Side-chain changes in a nanobody designed against a DUF4183 domain-containing protein

The target is a DUF4183 domain-containing protein from Bacillota.

Target sequence: MAIVKQFMGAERFIATIGDGTGTGATFTIPATAFTDDTGAAATAFPTAPAYYNLYLNGVLQTADTSTLTTTEVTIPDGDTLNPGVPVIIECVVN

Starting nanobody, numbered sequentially along the chain: QVQLVESGGGLVQAGGSLRLSCAASGRTISDYTVGWFRQAPGKERDIVAAINDDGDHTYYADSVKGRFTISRDNAKNTVYLQMNSLKPEDTAVYYCNAELPMKGNGPYYDSWGQGTQVTVSS

Folding the sequences together gives this model.
């Protein structure tokens, strides 16, 4: 009996806290501020990812600490972090 | 749950204008980020414009900046795309998408309309 592997891929995006705008609950970083896996500026995050991971300063964050749409990530209180902190979004797609 | 119906497409000469509407039903559109996407024959569906739930953040693809304007009217449960200075390369089926902000572990939720054809003749 053959087991069929499910296709899964990842798209990664990097920016910094300093690329964001707003304060508190409205702190957001637009997708266009991120650099994608080709080294180019991103245009949008993928639609319909299976899930995504957020890394702040290389540390994986729990799911309750951010939200994502195709055009921006929202990180409540992210404006309190050092502007140089790297922000990585990893979208896992099928 | 949310159902979307696009309207306002049609045939227009280059340099002309159209206004697309995305009317929502079943649920209020006020909680959703709404985007317009377009797909020309043989091409992938590309994002054109988007507006967040409060209306204070908008996004435009570089190819439409300065020509297209997205807006929302939550009282009418409708999102609009004003398309000015239309070019033949804007010819496509335009789709409206309503998505809820997603947490990292999901689930992802969105709804798509049926699409409306825009044809720009030279």
């Amino acid at each position: 009996m053959a087991i069929v592997k499910q296709f899964m891929g990842a798209e990664r995006f990097i920016a910094t806290i300093g690329d964001g705008t707003g304060t508190g609950a409205t702190f957001t970083i637009p997708a266009t501020a991120f650099t994608d896996d080709t080294g180019a500026a991103a245009t949008a995050f993928p639609t319909a990812p299976a899930y995504y991971n957020l890394y702040l300063n290389g540390v994986l964050q729990t799911a309750d600490t951010s939200t994502l749409t195709t055009t921006e990530v929202t990180i409540p209180d992210g404006d309190t972090l050092n502007p140089g902190v790297p922000v990585i979004i990893e979208c896992v797609v099928n | 749950q949310v159902q979307l119906v696009e309207s306002g497409g049609g045939l227009v000469q280059a340099g002309g204008s159209l206004r697309l509407s995305c009317a929502a039903s079943g649920r209020t559109i006020s909680d959703y980020t709404v985007g317009w996407f377009r797909q020309a024959p043989g091409k992938e569906r590309d994002i054109v414009a988007a507006i967040n739930d409060d209306g204070d953040h908008t996004y435009y693809a570089d190819s439409v900046k300065g020509r297209f304007t997205i807006s929302r009217d939550n009282a009418k449960n409708t999102v609009y795309l004003q398309m000015n200075s239309l070019k033949p390369e804007d010819t496509a089926v335009y789709y409206c998408n309503a998505e809820l902000p997603m947490k990292g572990n999901g689930p992802y939720y969105d709804s798509w309309g049926q699409g409306t054809q825009v044809t720009v003749s030279s």

All structures and outcomes described here are computed rather than measured, with each variant judged at its predicted interface.

1. Changing Leu100 to Gly and Gly104 to Ile, both in CDR3, gives a variant that scores far below the starting design. Leu100 only grazes the target's Leu68, whereas Gly104 forms a backbone-to-backbone hydrogen bond with the target's Tyr52. The variant has no reliably predicted binding mode. Either change could disturb the loop, one by adding flexibility and the other by adding bulk, and their effects cannot be separated.

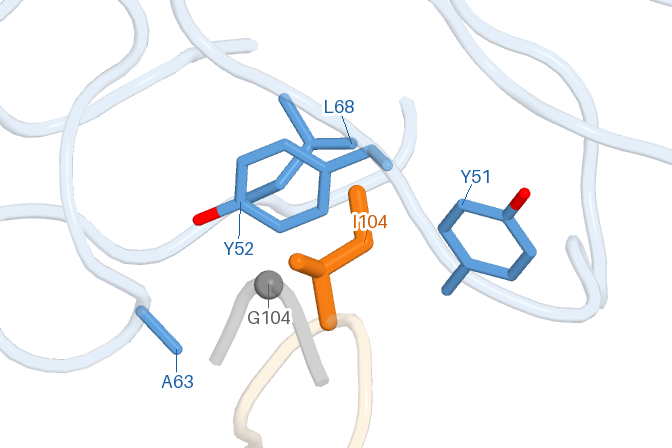
Gly104 to Ile, overlaid on the earlier design's pose near target Tyr51, Tyr52, Ala63 and Leu68, with the old side chain gray, the new one orange and target residues blue. Only one of the repeated predictions is pictured each time, with dashes for its possible hydrogen bonds; the discussion ignores those that don't recur across predictions.

2. With Asn52 to Leu in CDR2, the variant scores far below the starting design, still the current lead. The binder's Asn52 makes only marginal contact with the target's Glu72, yet the leucine variant cannot be placed with confidence. So slight a contact hardly explains the result, although a polar amide may suit this acidic neighbour better or help to shape CDR2.

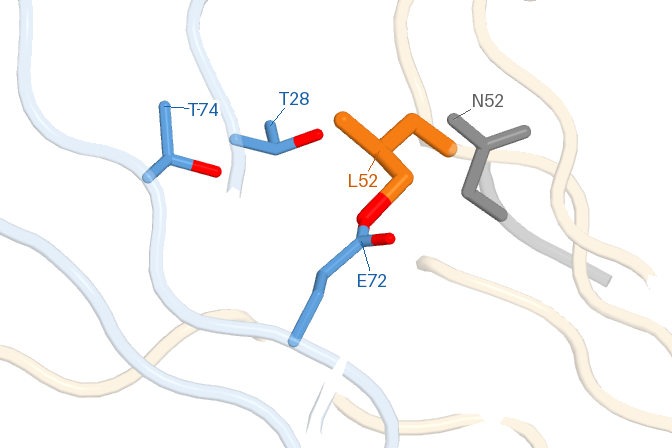
Asn52 to Leu, with target Thr28, Glu72 and Thr74.

3. Tyr32 to Phe, in CDR1, scores about level with the current lead. Neither ring has a lasting contact with the target, so the hydroxyl appears dispensable. Elsewhere, the binder's Tyr59 gains contact with the target's Thr43, to no evident advantage. The starting design remains the lead.

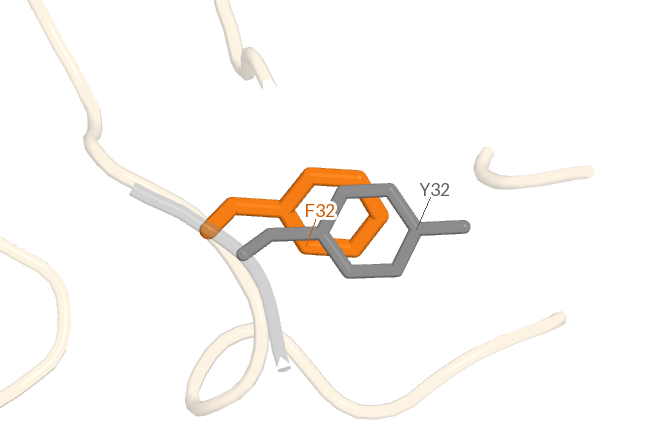
Tyr32 to Phe, with no target residue near enough to be drawn.

4. Together, Tyr59 to His in CDR2 and Pro101 to Phe in CDR3 put the variant far below the current lead. Tyr59 rests against the target's Thr32 and Thr71, and Pro101 against its strand residues Thr67 and Thr69. After both are replaced, no dependable pose emerges. Histidine offers a smaller, more polar ring, and phenylalanine trades proline's backbone constraint for bulk, but the loss cannot be assigned to either alone.

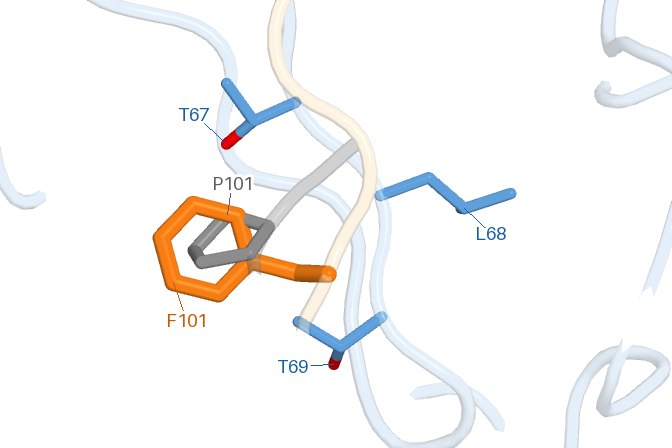
Pro101 to Phe, with target Thr67, Leu68 and Thr69.

5. The CDR3 change Glu99 to Ile also scores far below the current lead. Glu99 lies against the target's Thr69 and Thr70 and hydrogen-bonds to both the backbone and side chain of Thr70. Isoleucine has no polar group to take over these bonds, and the variant's position on the target is uncertain. The glutamate probably serves as a polar anchor.

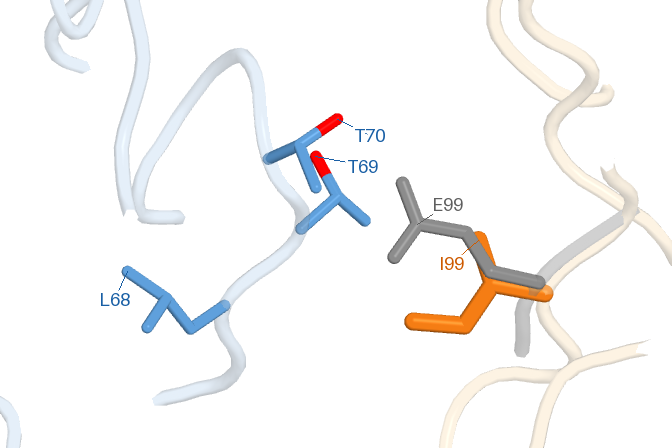
Glu99 to Ile, overlaid on the earlier design's pose, with target Leu68, Thr69 and Thr70.

6. Tyr108 to Ala, in CDR3, scores far above the starting design and becomes the current lead. The tyrosine contacts Ala48 and Pro49 in a target loop, while alanine touches only Ala48. Since the gain comes with less contact at this position, the ring may have been hindering the fit of the surrounding interface.

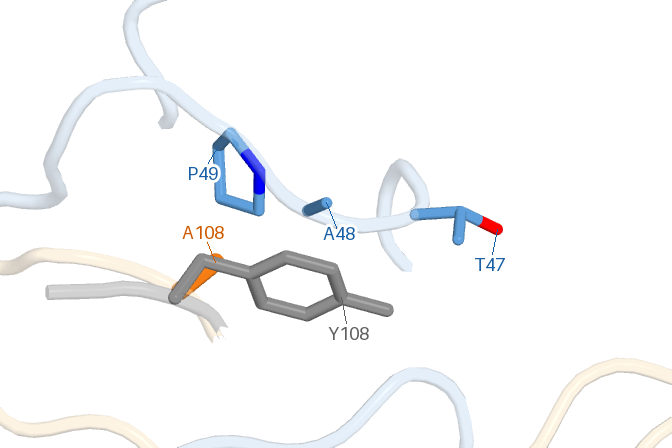
Tyr108 to Ala, with target Thr47, Ala48 and Pro49.

7. On this new background, Met102 to Val in CDR3 scores far below the current lead. Met102 nestles against the target's Pro49, Tyr52 and Leu68, and its backbone hydrogen-bonds to that of Leu68. With valine, the complex is no longer confidently predicted. A short, branched side chain probably cannot follow this hydrophobic patch as flexible methionine does.

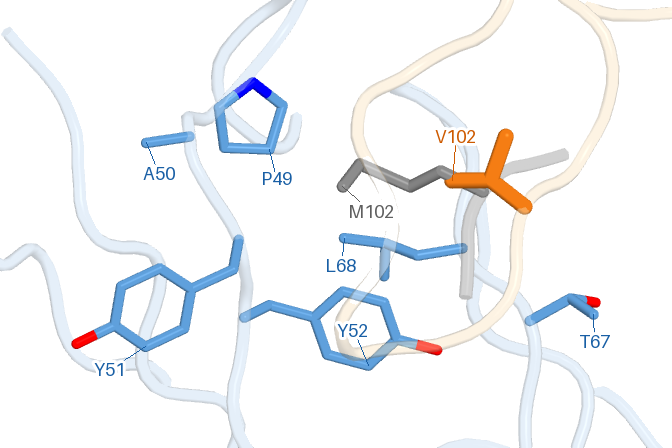
Met102 to Val, with target Pro49, Ala50, Tyr51, Tyr52, Thr67 and Leu68.

8. A variant combining Tyr32 to Phe in CDR1 with His57 to Arg in CDR2 scores above the current lead, and both changes are carried forward. Binder position 32 again has no stable target contact. His57 hydrogen-bonds to the target's Glu72, whereas Arg57 lies against that residue and forms a salt bridge with it. Because Tyr32 to Phe made little difference alone in variant 3, the new charge pairing is the likelier source of the gain.

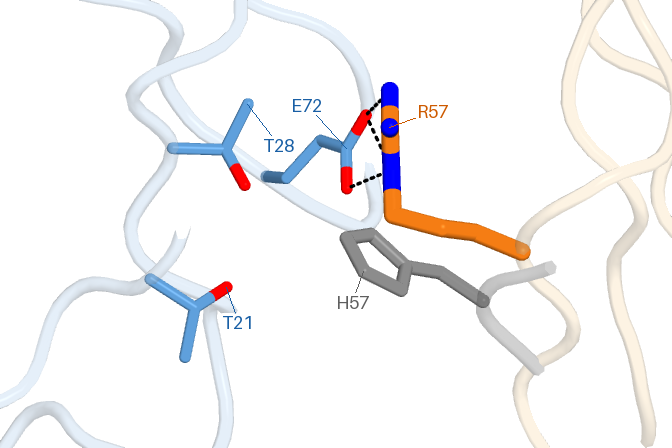
His57 to Arg, with target Thr21, Thr28 and Glu72.

9. Tyr59 to Phe, in CDR2, scores on a par with the current lead and is not retained. In this lead, the tyrosine hydrogen-bonds to the backbone of the target's Thr43, besides contacting its Thr32 and Thr71. Phenylalanine gives up the bond but keeps both threonine contacts, suggesting that the ring matters more than the hydroxyl.

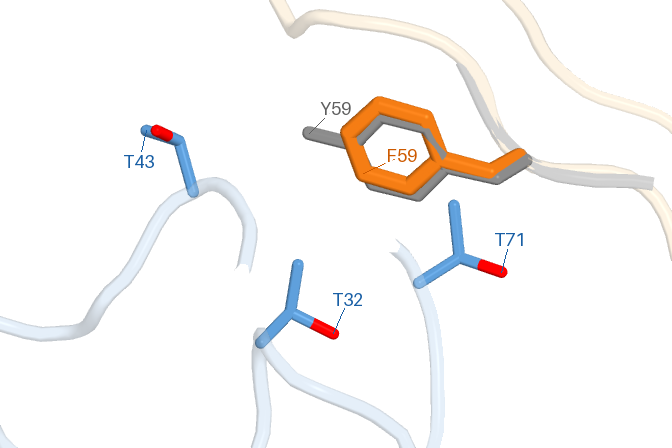
Tyr59 to Phe, with target Thr32, Thr43 and Thr71.

10. Changing Gly104 to Tyr in CDR3 leaves the variant far below the current lead. Glycine pairs its backbone with that of the target's Tyr52, and with tyrosine in its place no convincing pose is found. This isolated change suggests that the close approach leaves little room for a side chain, or requires a backbone shape that glycine adopts most easily.

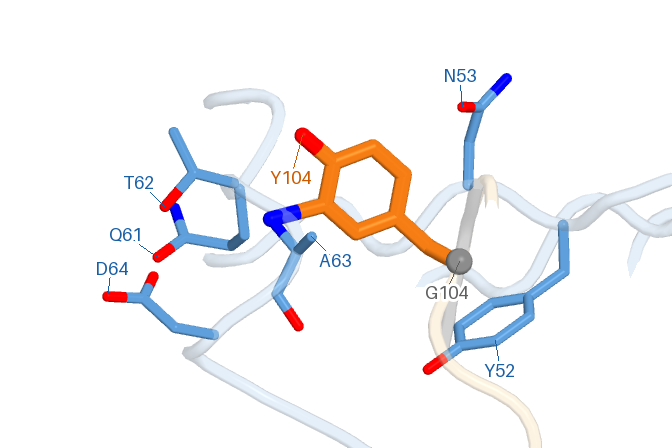
Gly104 to Tyr, with target Tyr52, Asn53, Gln61, Thr62, Ala63 and Asp64.

11. Ala108 to Tyr, which restores the original CDR3 residue, scores below the current lead. Alanine touches only the target's Ala48, while tyrosine spreads across Thr47, Ala48 and Pro49. The binder's framework residue Trp112, however, loses its contact with Thr47. In agreement with variant 6, the large ring seems to obstruct a better fit against this loop.

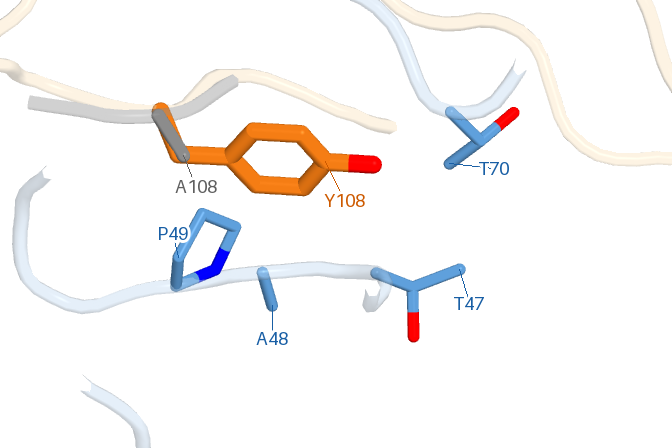
Ala108 to Tyr, with target Thr47, Ala48, Pro49 and Thr70.

12. With Met102 to Tyr in CDR3, the score falls far below that of the current lead. Like methionine, tyrosine contacts the target's Pro49, Tyr52 and Leu68 and keeps the backbone hydrogen bond with Leu68. The contacts therefore do not explain the drop. Possibly a rigid ring reaches the same partners while fitting less well among them.

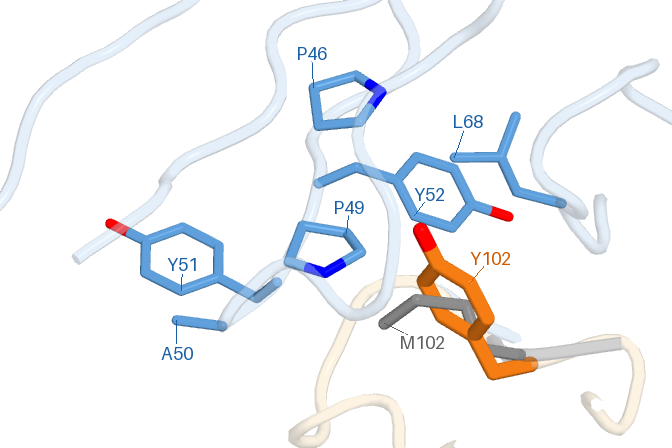
Met102 to Tyr, with target Pro46, Pro49, Ala50, Tyr51, Tyr52 and Leu68.

13. Arg57 to Tyr, in CDR2, scores far below the current lead. The salt bridge to the target's Glu72 disappears, and the tyrosine instead contacts target Pro30 and Thr71 and hydrogen-bonds to target Thr32. Nearby, the binder's Tyr59 exchanges its packing against Thr71 for packing against Thr43. These new contacts appear to be a poor substitute for pairing with the glutamate.

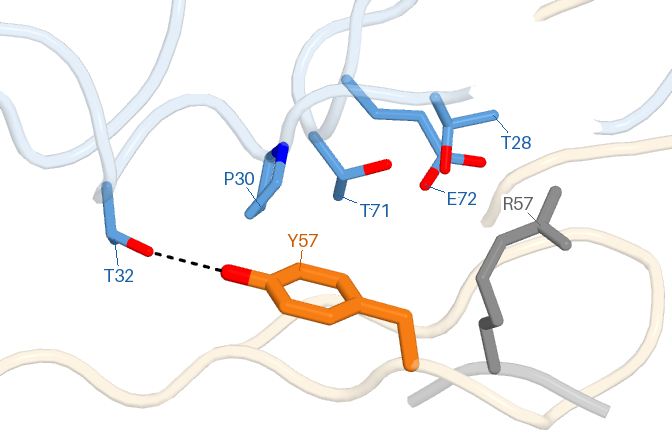
Arg57 to Tyr, with target Thr28, Pro30, Thr32, Thr71 and Glu72.

14. The variant carrying Pro101 to Thr in CDR3 scores far below the current lead. Threonine preserves proline's contacts with the target's Thr67 and Thr69, but the adjacent binder residue Met102 no longer packs against target Leu68. Proline's rigid backbone may thus help to present the methionine to its hydrophobic patch.

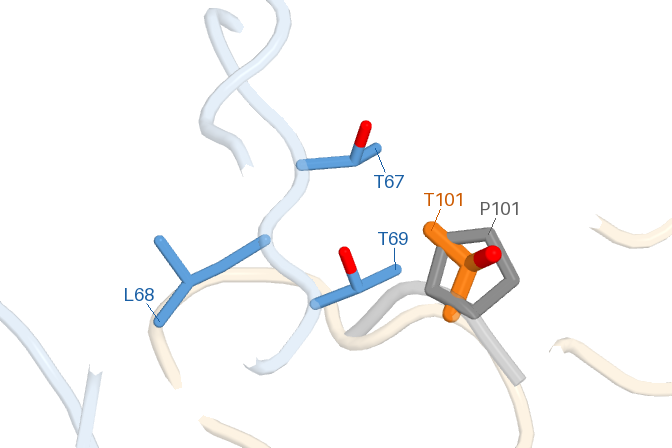
Pro101 to Thr, with target Thr67, Leu68 and Thr69.

15. Gly104 to Val and Ala108 to Gln, both in CDR3, together score far below the current lead. The original residues provide the backbone bond to target Tyr52 and the contact with target Ala48, respectively, and the variant cannot be positioned reliably. Both changes add bulk where larger residues have already fared poorly, though their separate contributions are unknown.

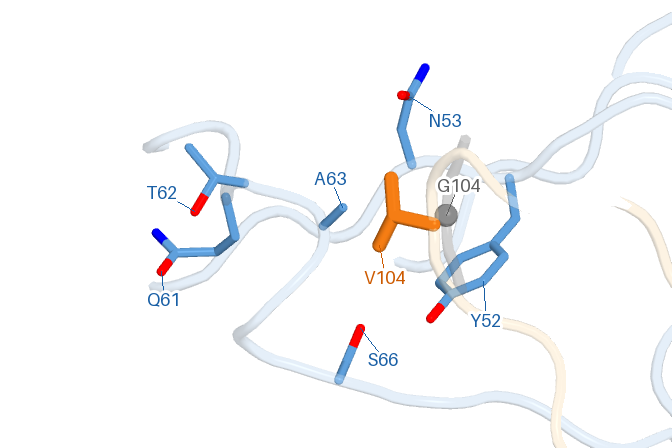
Gly104 to Val, with target Tyr52, Asn53, Gln61, Thr62, Ala63 and Ser66.

16. Another CDR3 pair, Met102 to Pro and Ala108 to Val, scores far below the current lead. No trustworthy pose is predicted. Proline lacks both a backbone NH and methionine's reach, which could compromise the pairing with target Leu68 and the packing against target Pro49 and Tyr52. Valine also adds bulk beside target Ala48, so neither change can be singled out.

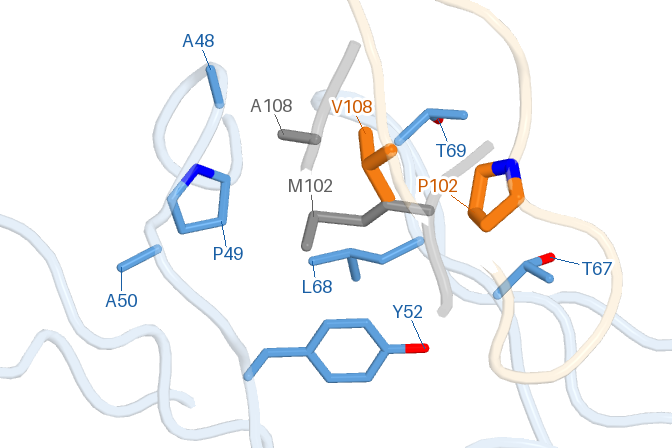
Met102 to Pro and Ala108 to Val, overlaid on the earlier design's pose, with target Ala48, Pro49, Ala50, Tyr52, Thr67, Leu68 and Thr69.

17. When Arg57 to Phe in CDR2 accompanies Pro101 to Met in CDR3, the variant scores far below the current lead. Its binding mode is unresolved. Phenylalanine cannot form the salt bridge with target Glu72, and methionine removes the rigid ring that sits against target Thr67 and Thr69. Variants 13 and 14 suggest that either loss could be costly.

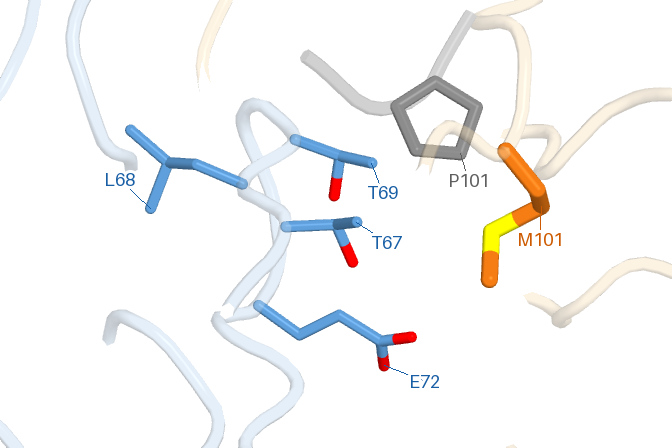
Pro101 to Met, with target Thr67, Leu68, Thr69 and Glu72.

18. Met102 to Asn, in CDR3, scores far below the current lead. A short, polar amide now replaces the side chain that lay against target Pro49, Tyr52 and Leu68, and the prediction settles on no firm pose. Taken with the valine and tyrosine variants, this suggests that the patch favors a combination of length, flexibility and hydrophobicity.

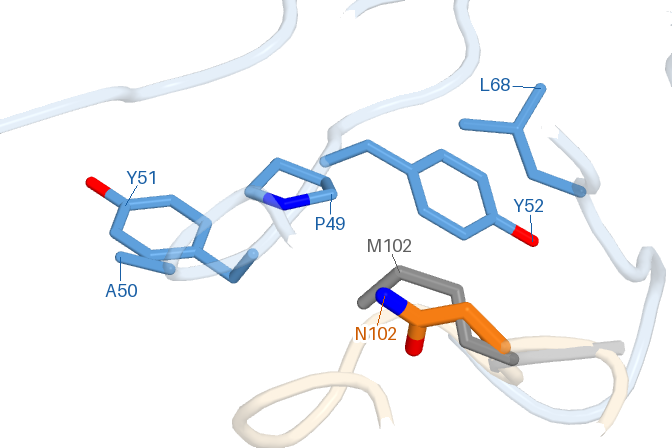
Met102 to Asn, with target Pro49, Ala50, Tyr51, Tyr52 and Leu68.

19. Thr33 to Tyr, in CDR1, scores above the current lead and replaces it. In the preceding lead, threonine only brushes the target's Thr69. Tyrosine packs against both Thr69 and Glu72 and hydrogen-bonds to Glu72. The longer side chain appears to fill available space while giving the glutamate another partner alongside the binder's Arg57.

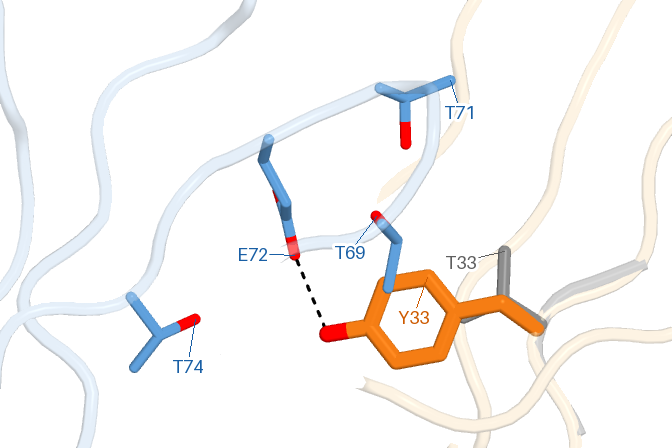
Thr33 to Tyr, with target Thr69, Thr71, Glu72 and Thr74.

Variant 19 is the best design overall. It carries Tyr32 to Phe, Thr33 to Tyr, His57 to Arg and Tyr108 to Ala, scores far above the starting design, and has a confidently predicted interface.

Final nanobody: QVQLVESGGGLVQAGGSLRLSCAASGRTISDFYVGWFRQAPGKERDIVAAINDDGDRTYYADSVKGRFTISRDNAKNTVYLQMNSLKPEDTAVYYCNAELPMKGNGPAYDSWGQGTQVTVSS

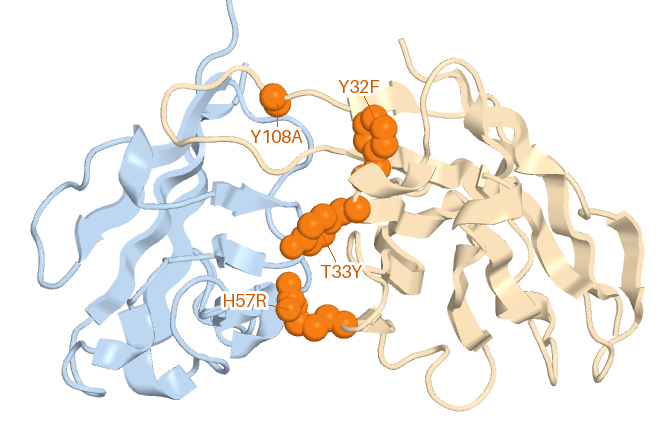
The whole final complex, with the target pale blue, the binder pale orange and side chains that differ from the start shown as orange spheres.

Against this target, the predictions favor a CDR3 closely matched to the Thr67 to Thr70 stretch and the neighbouring hydrophobic patch. In the binder, Glu99 supplies hydrogen bonds to target Thr70, rigid Pro101 sits against target Thr67 and Thr69, and flexible Met102 packs against target Pro49, Tyr52 and Leu68. Gly104 pairs with the backbone of target Tyr52. Around target Glu72, the preferred partners are a positively charged arginine at binder position 57 and a hydrogen-bonding tyrosine at 33. Either tyrosine or phenylalanine serves at binder position 59, against target Thr32 and Thr71.

Beside the target's Thr47 to Pro49 loop, the predictions favor a small alanine at binder position 108, with framework residues Phe37 and Trp112 contacting target Thr47. They argue against a large ring at 108, added bulk at 104, loss of the proline at 101, and short or aromatic replacements at 102. They also disfavor hydrophobic substitutes for the binder's Asn52 and Glu99, and trading the Arg57 salt bridge for aromatic packing.